# Designing a nanobody against a PTS sugar transporter subunit

The starting design is a nanobody modelled against PTS sugar transporter subunit IIB from an Anaerolineae bacterium. All structures and outcomes here are computed predictions, and real binding may differ.

Target: MAKKKIWVACGSAVASSTMATHTLKKMCEERGLDVEIEVVAYRDIGGKPTRPDLLISLAPGIDTSTYNNLKGIPVIMGLAFITGINKDHVMNEVEKVLKNGNEV

Starting nanobody: EVQLVESGGGLVQPGGSLRLSCAASGYTNDIYFDGWYRQAPGKGREFVAAILFDGFQIYADSVKGRFTISRDNSKNTVYLQMNSLRAEDTAVYYCAAFGLIIPFPIYWGQGTQVTVSS

Here is the predicted structure of the unmutated complex.
Amino acid sequence: MAKKKIWVACGSAVASSTMATHTLKKMCEERGLDVEIEVVAYRDIGGKPTRPDLLISLAPGIDTSTYNNLKGIPVIMGLAFITGINKDHVMNEVEKVLKNGNEV
Amino acid sequence: EVQLVESGGGLVQPGGSLRLSCAASGYTNDIYFDGWYRQAPGKGREFVAAILFDGFQIYADSVKGRFTISRDNSKNTVYLQMNSLRAEDTAVYYCAAFGLIIPFPIYWGQGTQVTVSS
Repeated sequence: MAKKKIWVACGSAVASSTMATHTLKKMCEERGLDVEIEVVAYRDIGGKPTRPDLLISLAPGIDTSTYNNLKGIPVIMGLAFITGINKDHVMNEVEKVLKNGNEV
Repeated sequence: EVQLVESGGGLVQPGGSLRLSCAASGYTNDIYFDGWYRQAPGKGREFVAAILFDGFQIYADSVKGRFTISRDNSKNTVYLQMNSLRAEDTAVYYCAAFGLIIPFPIYWGQGTQVTVSS
């Protein structure tokens, strides 16, 4: 069972990324999803030597086609993990994406 | 149906300030966030700021500390206060509305020009 890698992409709002990451981690644990979560800055994505299984974006409108290491990687808006509003709906999509990758 | 109308753009010297307004109407329950994008000449549209209905604010790094987004829910109006403007802030600024899952706007305004000239 491969551990899934999630990147939480943020600008400079460290507190917001901390809240989103905490909520995401807690909800993954509640659903039995084994994940490794890394906060990344958008400006650093292209320089990373690795790829995630899922990118959670905290800034709408990031064009992932400009990052070769994100080609084919699903992107989900993670703002619900900051606000708490509709977080279960967003988490259902996260789980769906991670389980599809797990079946390969 | 959903209409987003920007105003407040103009010409300003470096270090100056402008306040953009976006009057929104016709929102459906599939709209969750409002925000601002900008497009400089020869560039793609880039994210500037967003505000959730509960008042939570998100900024691009390049504008953090200089720009402030706010919302008057009674008027369905979103504001972008732009301080300490720089030449690199020159762009067409677009108001945008978003859904929950997909990290791209569903609706766009027509845009308002901001020019910062040294």

Numbering is sequential along each chain, not by an antibody scheme. The binder's CDR3 loop lies along a target strand, with backbone hydrogen bonds from I101 to target M77 and from P103 to target G61 in a nearby loop. Binder F33 in CDR1 meets target M77 and L79, while L52, F56 and I58 in CDR2 cover the target's helical residues L79, I82 and T83. Binder F47 and F98 rest against target P60.

## 1. Y32D, I58Y, F98I

What happens with one change in each CDR: Y32D, I58Y and F98I?

Prediction: Binding is expected to weaken, and the starting design stays as the reference, the best design so far. The original residues touch target N86, L79 and P60, respectively. The mutant cannot be placed reliably, so its contacts are unknown, and no single change can be blamed.

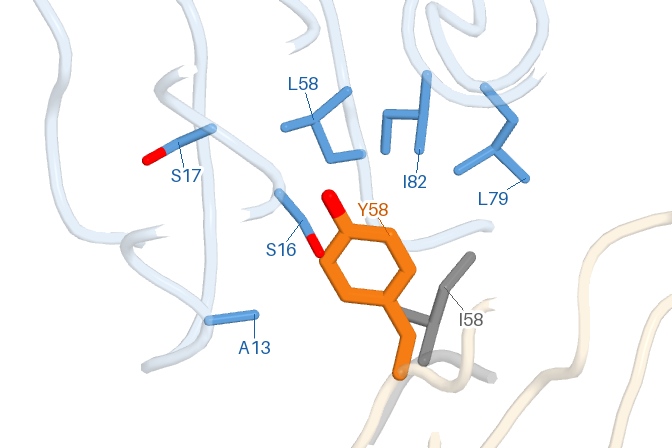
I58Y laid onto the reference pose near target L79 and I82, with the old side chain gray, the new one orange and target residues blue. Only one of the repeated predictions is pictured each time, with dashes for its possible hydrogen bonds; some don't hold up in repeat predictions, and the text doesn't count them.

## 2. L52H, I101N, P103V

How does L52H in CDR2 fare with I101N and P103V in CDR3?

Prediction: Predicted affinity decreases, and no clear binding mode emerges. In the reference, binder L52 touches target L79 and T83, I101 meets target I76, V90 and E93, and P103 meets target V75 and M77. Polar replacements may suit these largely hydrophobic patches poorly, though losing the proline could also matter.

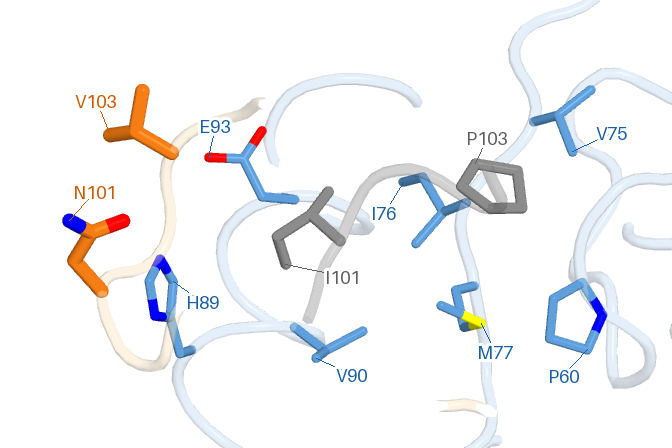
P103V and I101N laid onto the reference pose near target V75, I76, M77 and V90.

## 3. L52A

What does L52A, a shortening in CDR2, do alone?

Prediction: It is predicted to be tolerated, but brings no gain and is not kept. Alanine gives up leucine's contacts with target L79 and T83, while binder F56 picks up T83. The leucine seems dispensable, perhaps because its neighbour partly compensates.

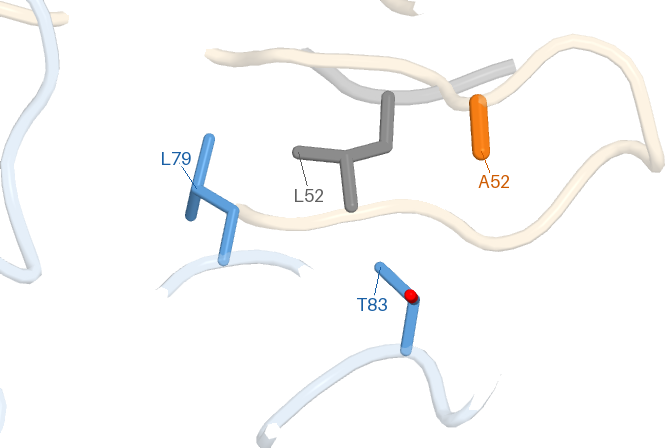
L52A beside target L79 and T83.

## 4. F33R

What follows when F33R puts a positive charge in CDR1?

Prediction: The change is predicted to weaken binding. Phenylalanine lies against target M77 and L79, whereas the mutant has no dependable placement. These hydrophobic neighbours probably offer little to repay the cost of stripping water from arginine.

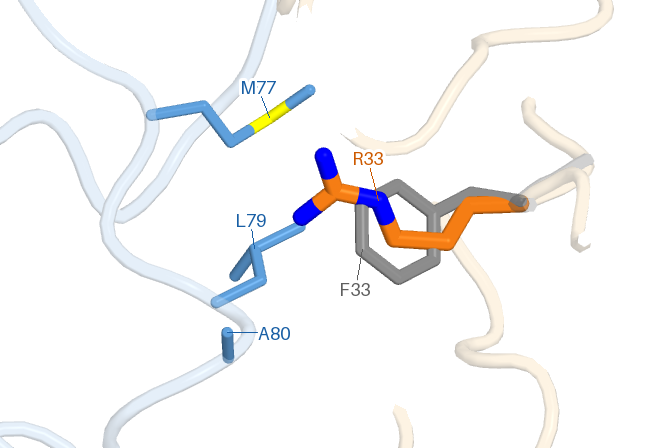
F33R laid onto the reference pose near target M77, L79 and A80.

## 5. P103A

How does the design respond to P103A in CDR3?

Prediction: Predicted affinity falls, and the mutant's position is uncertain. Proline touches target V75 and M77 and accepts a backbone hydrogen bond from target G61. Alanine has the same carbonyl, so the loss more likely reflects the ring's packing or its restraint on the loop.

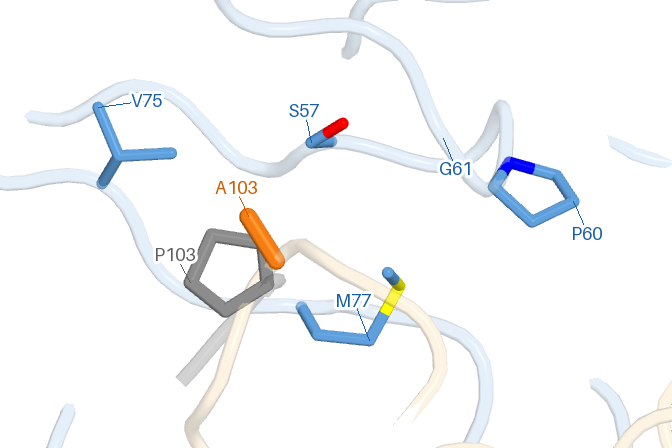
P103A near target P60, G61, V75 and M77.

## 6. L52K, I58V, L100H

What comes of combining L52K and I58V in CDR2 with L100H in CDR3?

Prediction: The combination is predicted to be damaging. Binder L52 and I58 originally share target L79, and L100 lies against target N86, H89 and V90. Reduced hydrophobic coverage is a plausible cause, but there is no trustworthy mutant complex to confirm it.

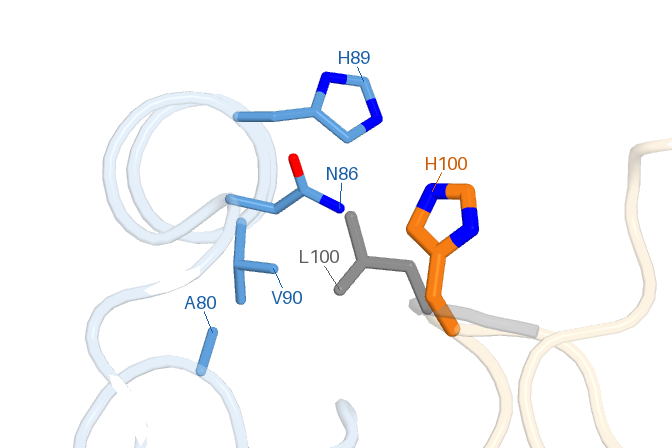
L100H near target N86, H89 and V90.

## 7. I58Y, P103G, F104I

What is the effect of I58Y in CDR2 plus P103G and F104I in CDR3?

Prediction: Modelled binding weakens, and the docking is unresolved. In the reference, I58 touches target L79, P103 bonds to target G61, and F104 only grazes target I62. Glycine may loosen the loop, consistent with P103A, but its effect is not isolated.

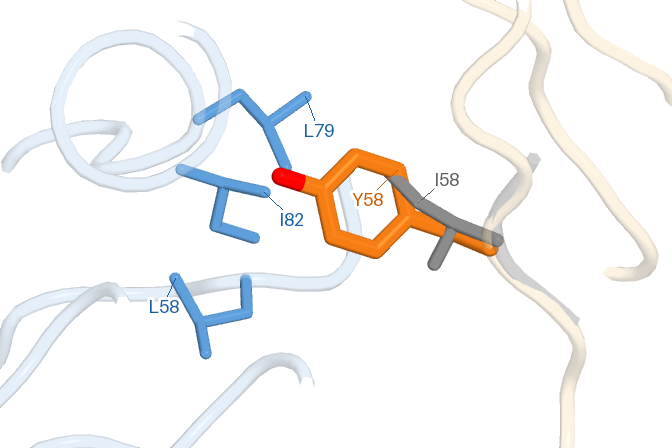
I58Y laid onto the reference pose near target L58, L79 and I82.

## 8. P103Y

What if P103Y brings an aromatic side chain into CDR3?

Prediction: This is predicted to weaken binding, with no reliable complex. Tyrosine may be too bulky for proline's place against target V75 and M77. Since small alanine also fares poorly, the simpler inference is that proline's particular shape matters.

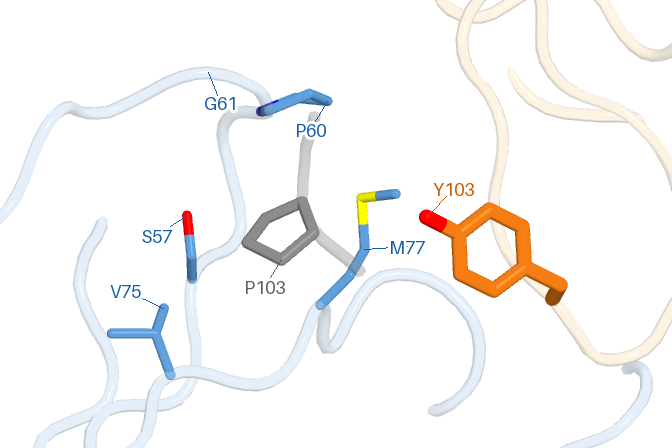
P103Y laid onto the reference pose near target G61, V75 and M77.

## 9. Y32V, F33E, L52Y

How do Y32V and F33E in CDR1 behave alongside L52Y in CDR2?

Prediction: Computed affinity decreases. The old residues touch target N86, M77, L79 and T83 between them, while the new contacts cannot be assigned. Glutamate, like arginine, brings charge to the hydrophobic patch beneath binder position 33, although the other changes may contribute.

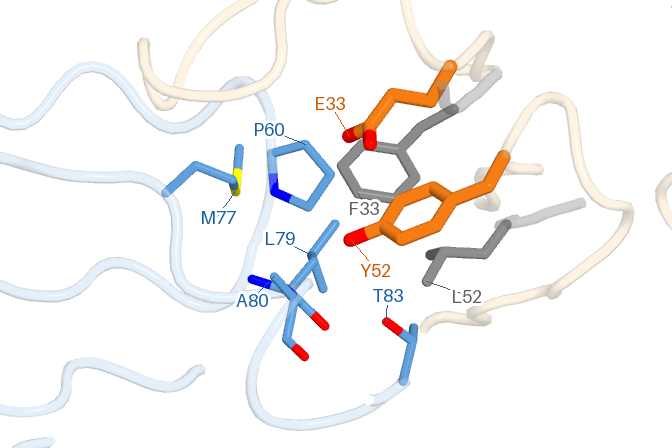
L52Y and F33E near target M77, L79 and T83.

## 10. F33M, I102L, F104H

What results from F33M in CDR1 with I102L and F104H in CDR3?

Prediction: Predicted affinity increases greatly, and all three changes enter the new reference. M33 keeps the contacts with target M77 and L79 and adds target P60. L102, like the isoleucine before it, only brushes the target, and H104 loses a faint contact with target I62. Elsewhere, binder F56 gains target T83 and binder P103 loses target M77.

Flexible, hydrophobic methionine may follow this surface better than a rigid ring, but the credit cannot be divided among the three changes.

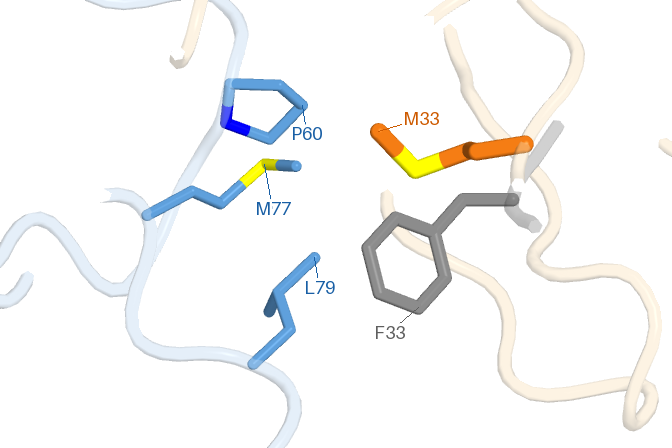
F33M beside target P60, M77 and L79.

## 11. F56Y

What does F56Y do by adding a hydroxyl in CDR2?

Prediction: It is predicted to strengthen binding and is carried forward into the reference. The ring still rests on target I82 and T83, and tyrosine adds a hydrogen bond to target S16. The gain plausibly comes from reaching a polar partner while preserving the packing. Binder P103 also gains target I62, while binder F47 loses target G61.

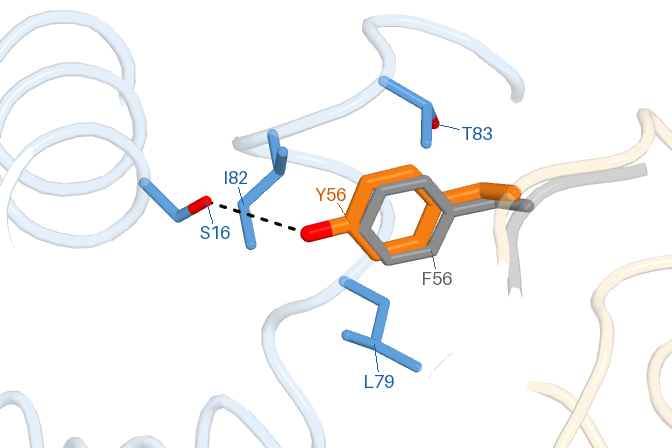
F56Y near target S16, I82 and T83.

## 12. Y32F, L52G, P103A

How does this reference respond to Y32F, L52G and P103A, one in each CDR?

Prediction: The mutant is predicted to be severely damaged and has no settled placement. The replaced residues touch target N86, L79 and the G61, I62 and V75 patch, respectively. P103A is a suspect, being unfavorable alone in the starting design, though glycine could also loosen CDR2.

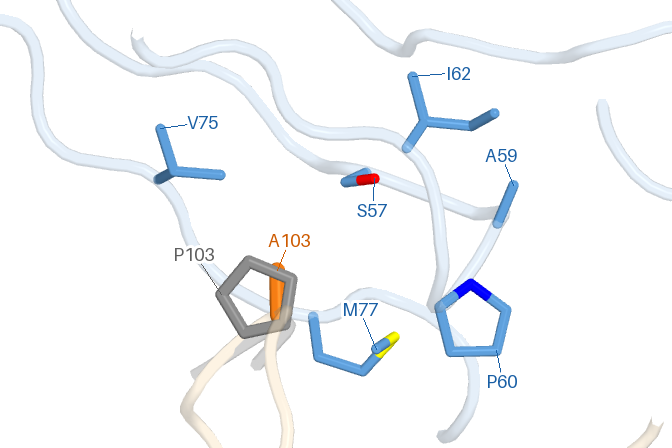
P103A near target P60, I62, V75 and M77.

## 13. F98Y, G99S, P103I

What happens when CDR3 takes F98Y, G99S and P103I together?

Prediction: Predicted affinity drops sharply. In the reference, F98 meets target P60, G99 skims target M77, and P103 contacts target G61, I62 and V75. Added bulk or the missing proline might distort the loop, but the mutant's geometry is too uncertain to tell.

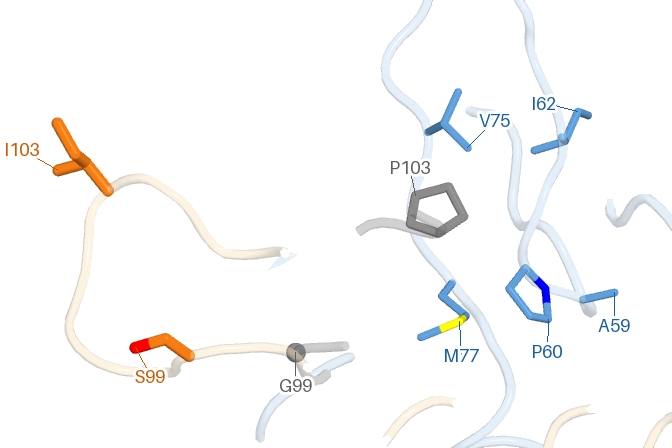
P103I and G99S laid onto the reference pose near target P60, I62, V75 and M77.

## 14. M33I

How does M33I, a swap between hydrophobic residues in CDR1, fare?

Prediction: It is predicted to weaken binding greatly. Methionine fits against target P60, M77 and L79, whereas isoleucine hardly reaches the last two. The hydrogen bonds from binder Y56 to target S16 and from binder P103 to target G61 disappear, as does P103's contact with target I62. A shorter, branched side chain seems to unsettle the wider interface, so hydrophobicity alone appears insufficient.

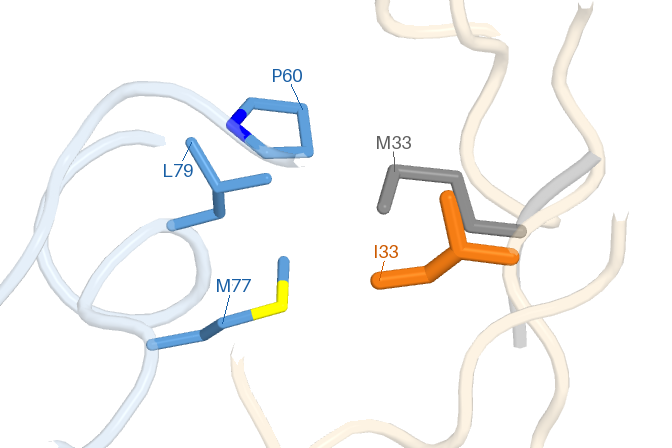
M33I beside target P60, M77 and L79.

## 15. F98L

What does F98L, aromatic to aliphatic in CDR3, do alone?

Prediction: The change is predicted to be highly damaging. Phenylalanine sits against target P60, and the mutant yields no convincing complex. Aromatic faces often pair well with proline rings, an interaction that leucine probably cannot replace.

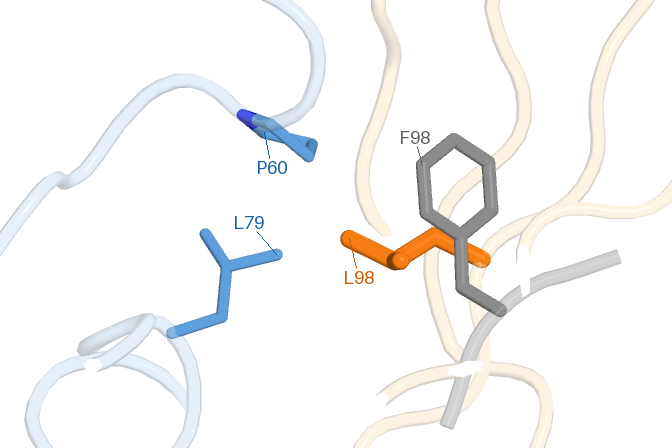
F98L near target P60 and L79.

## 16. Y32D, M33I, L52F

What follows from Y32D and M33I in CDR1 with L52F in CDR2?

Prediction: Computed affinity decreases steeply. The reference residues cover target N86, P60, M77 and L79, but their replacements cannot be located with confidence. M33I is very unfavorable alone and could account for the result, leaving the other two changes hard to judge.

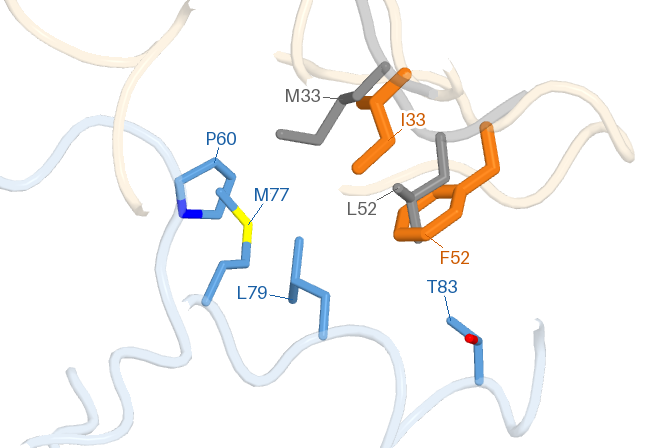
M33I and L52F near target P60, M77, L79 and T83.

## 17. L100F

What is the effect of enlarging a CDR3 side chain with L100F?

Prediction: Binding is predicted to be much weaker. Phenylalanine touches the same target residues as leucine: N86, H89 and V90. However, binder M33, I101 and P103 lose their contacts with target M77, I76 and I62, respectively. The larger ring may keep its own partners by pushing neighbouring parts of the binder away.

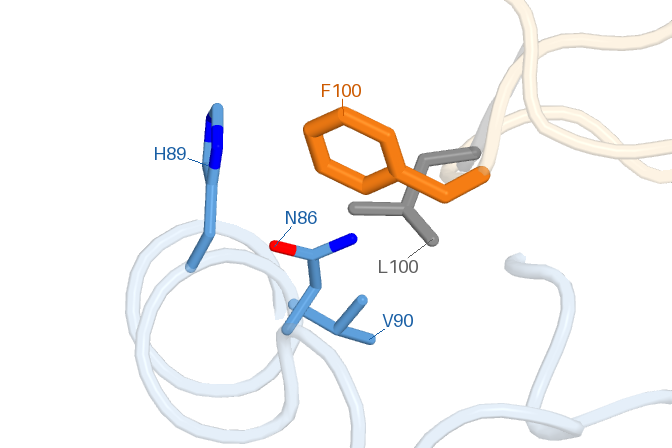
L100F near target N86, H89 and V90.

## What this target wants from a binder

The best design overall is mutant 11, carrying F33M, F56Y, I102L and F104H. It is predicted to bind far better than the start, with moderate confidence in the modelled interface.

Final nanobody: EVQLVESGGGLVQPGGSLRLSCAASGYTNDIYMDGWYRQAPGKGREFVAAILFDGYQIYADSVKGRFTISRDNSKNTVYLQMNSLRAEDTAVYYCAAFGLILPHPIYWGQGTQVTVSS

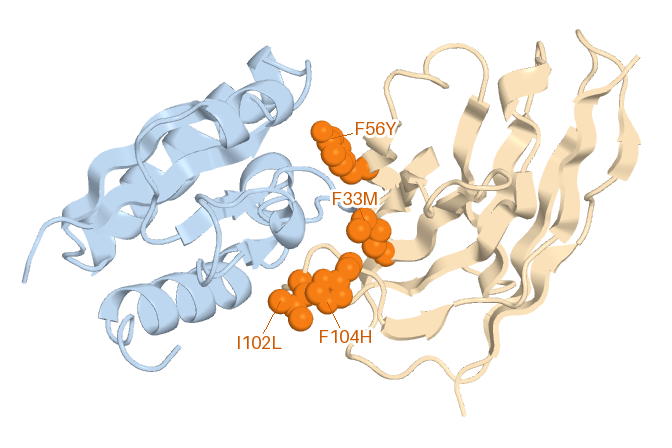
The final complex, with the target pale blue, the binder pale orange and side chains that differ from the start as orange spheres.

The predictions favor a closely fitted, mostly hydrophobic binder surface. At position 33 they favor a long, flexible methionine spanning target P60, M77 and L79. At 56 they favor tyrosine, which covers target I82 and T83 and bonds to target S16.

In CDR3, they favor aromatic F98 against target P60, leucine over phenylalanine at 100, and proline at 103 beside target G61. Binder I101 supplies packing and a backbone bond to target M77, though it is never changed alone. Binder 102 and 104 make little contact, and 52 tolerates alanine in the starting design.

The predictions argue against charge or isoleucine at binder position 33, replacing P103, removing the ring at 98 and adding bulk at 100. Even among hydrophobic side chains, shape appears to matter.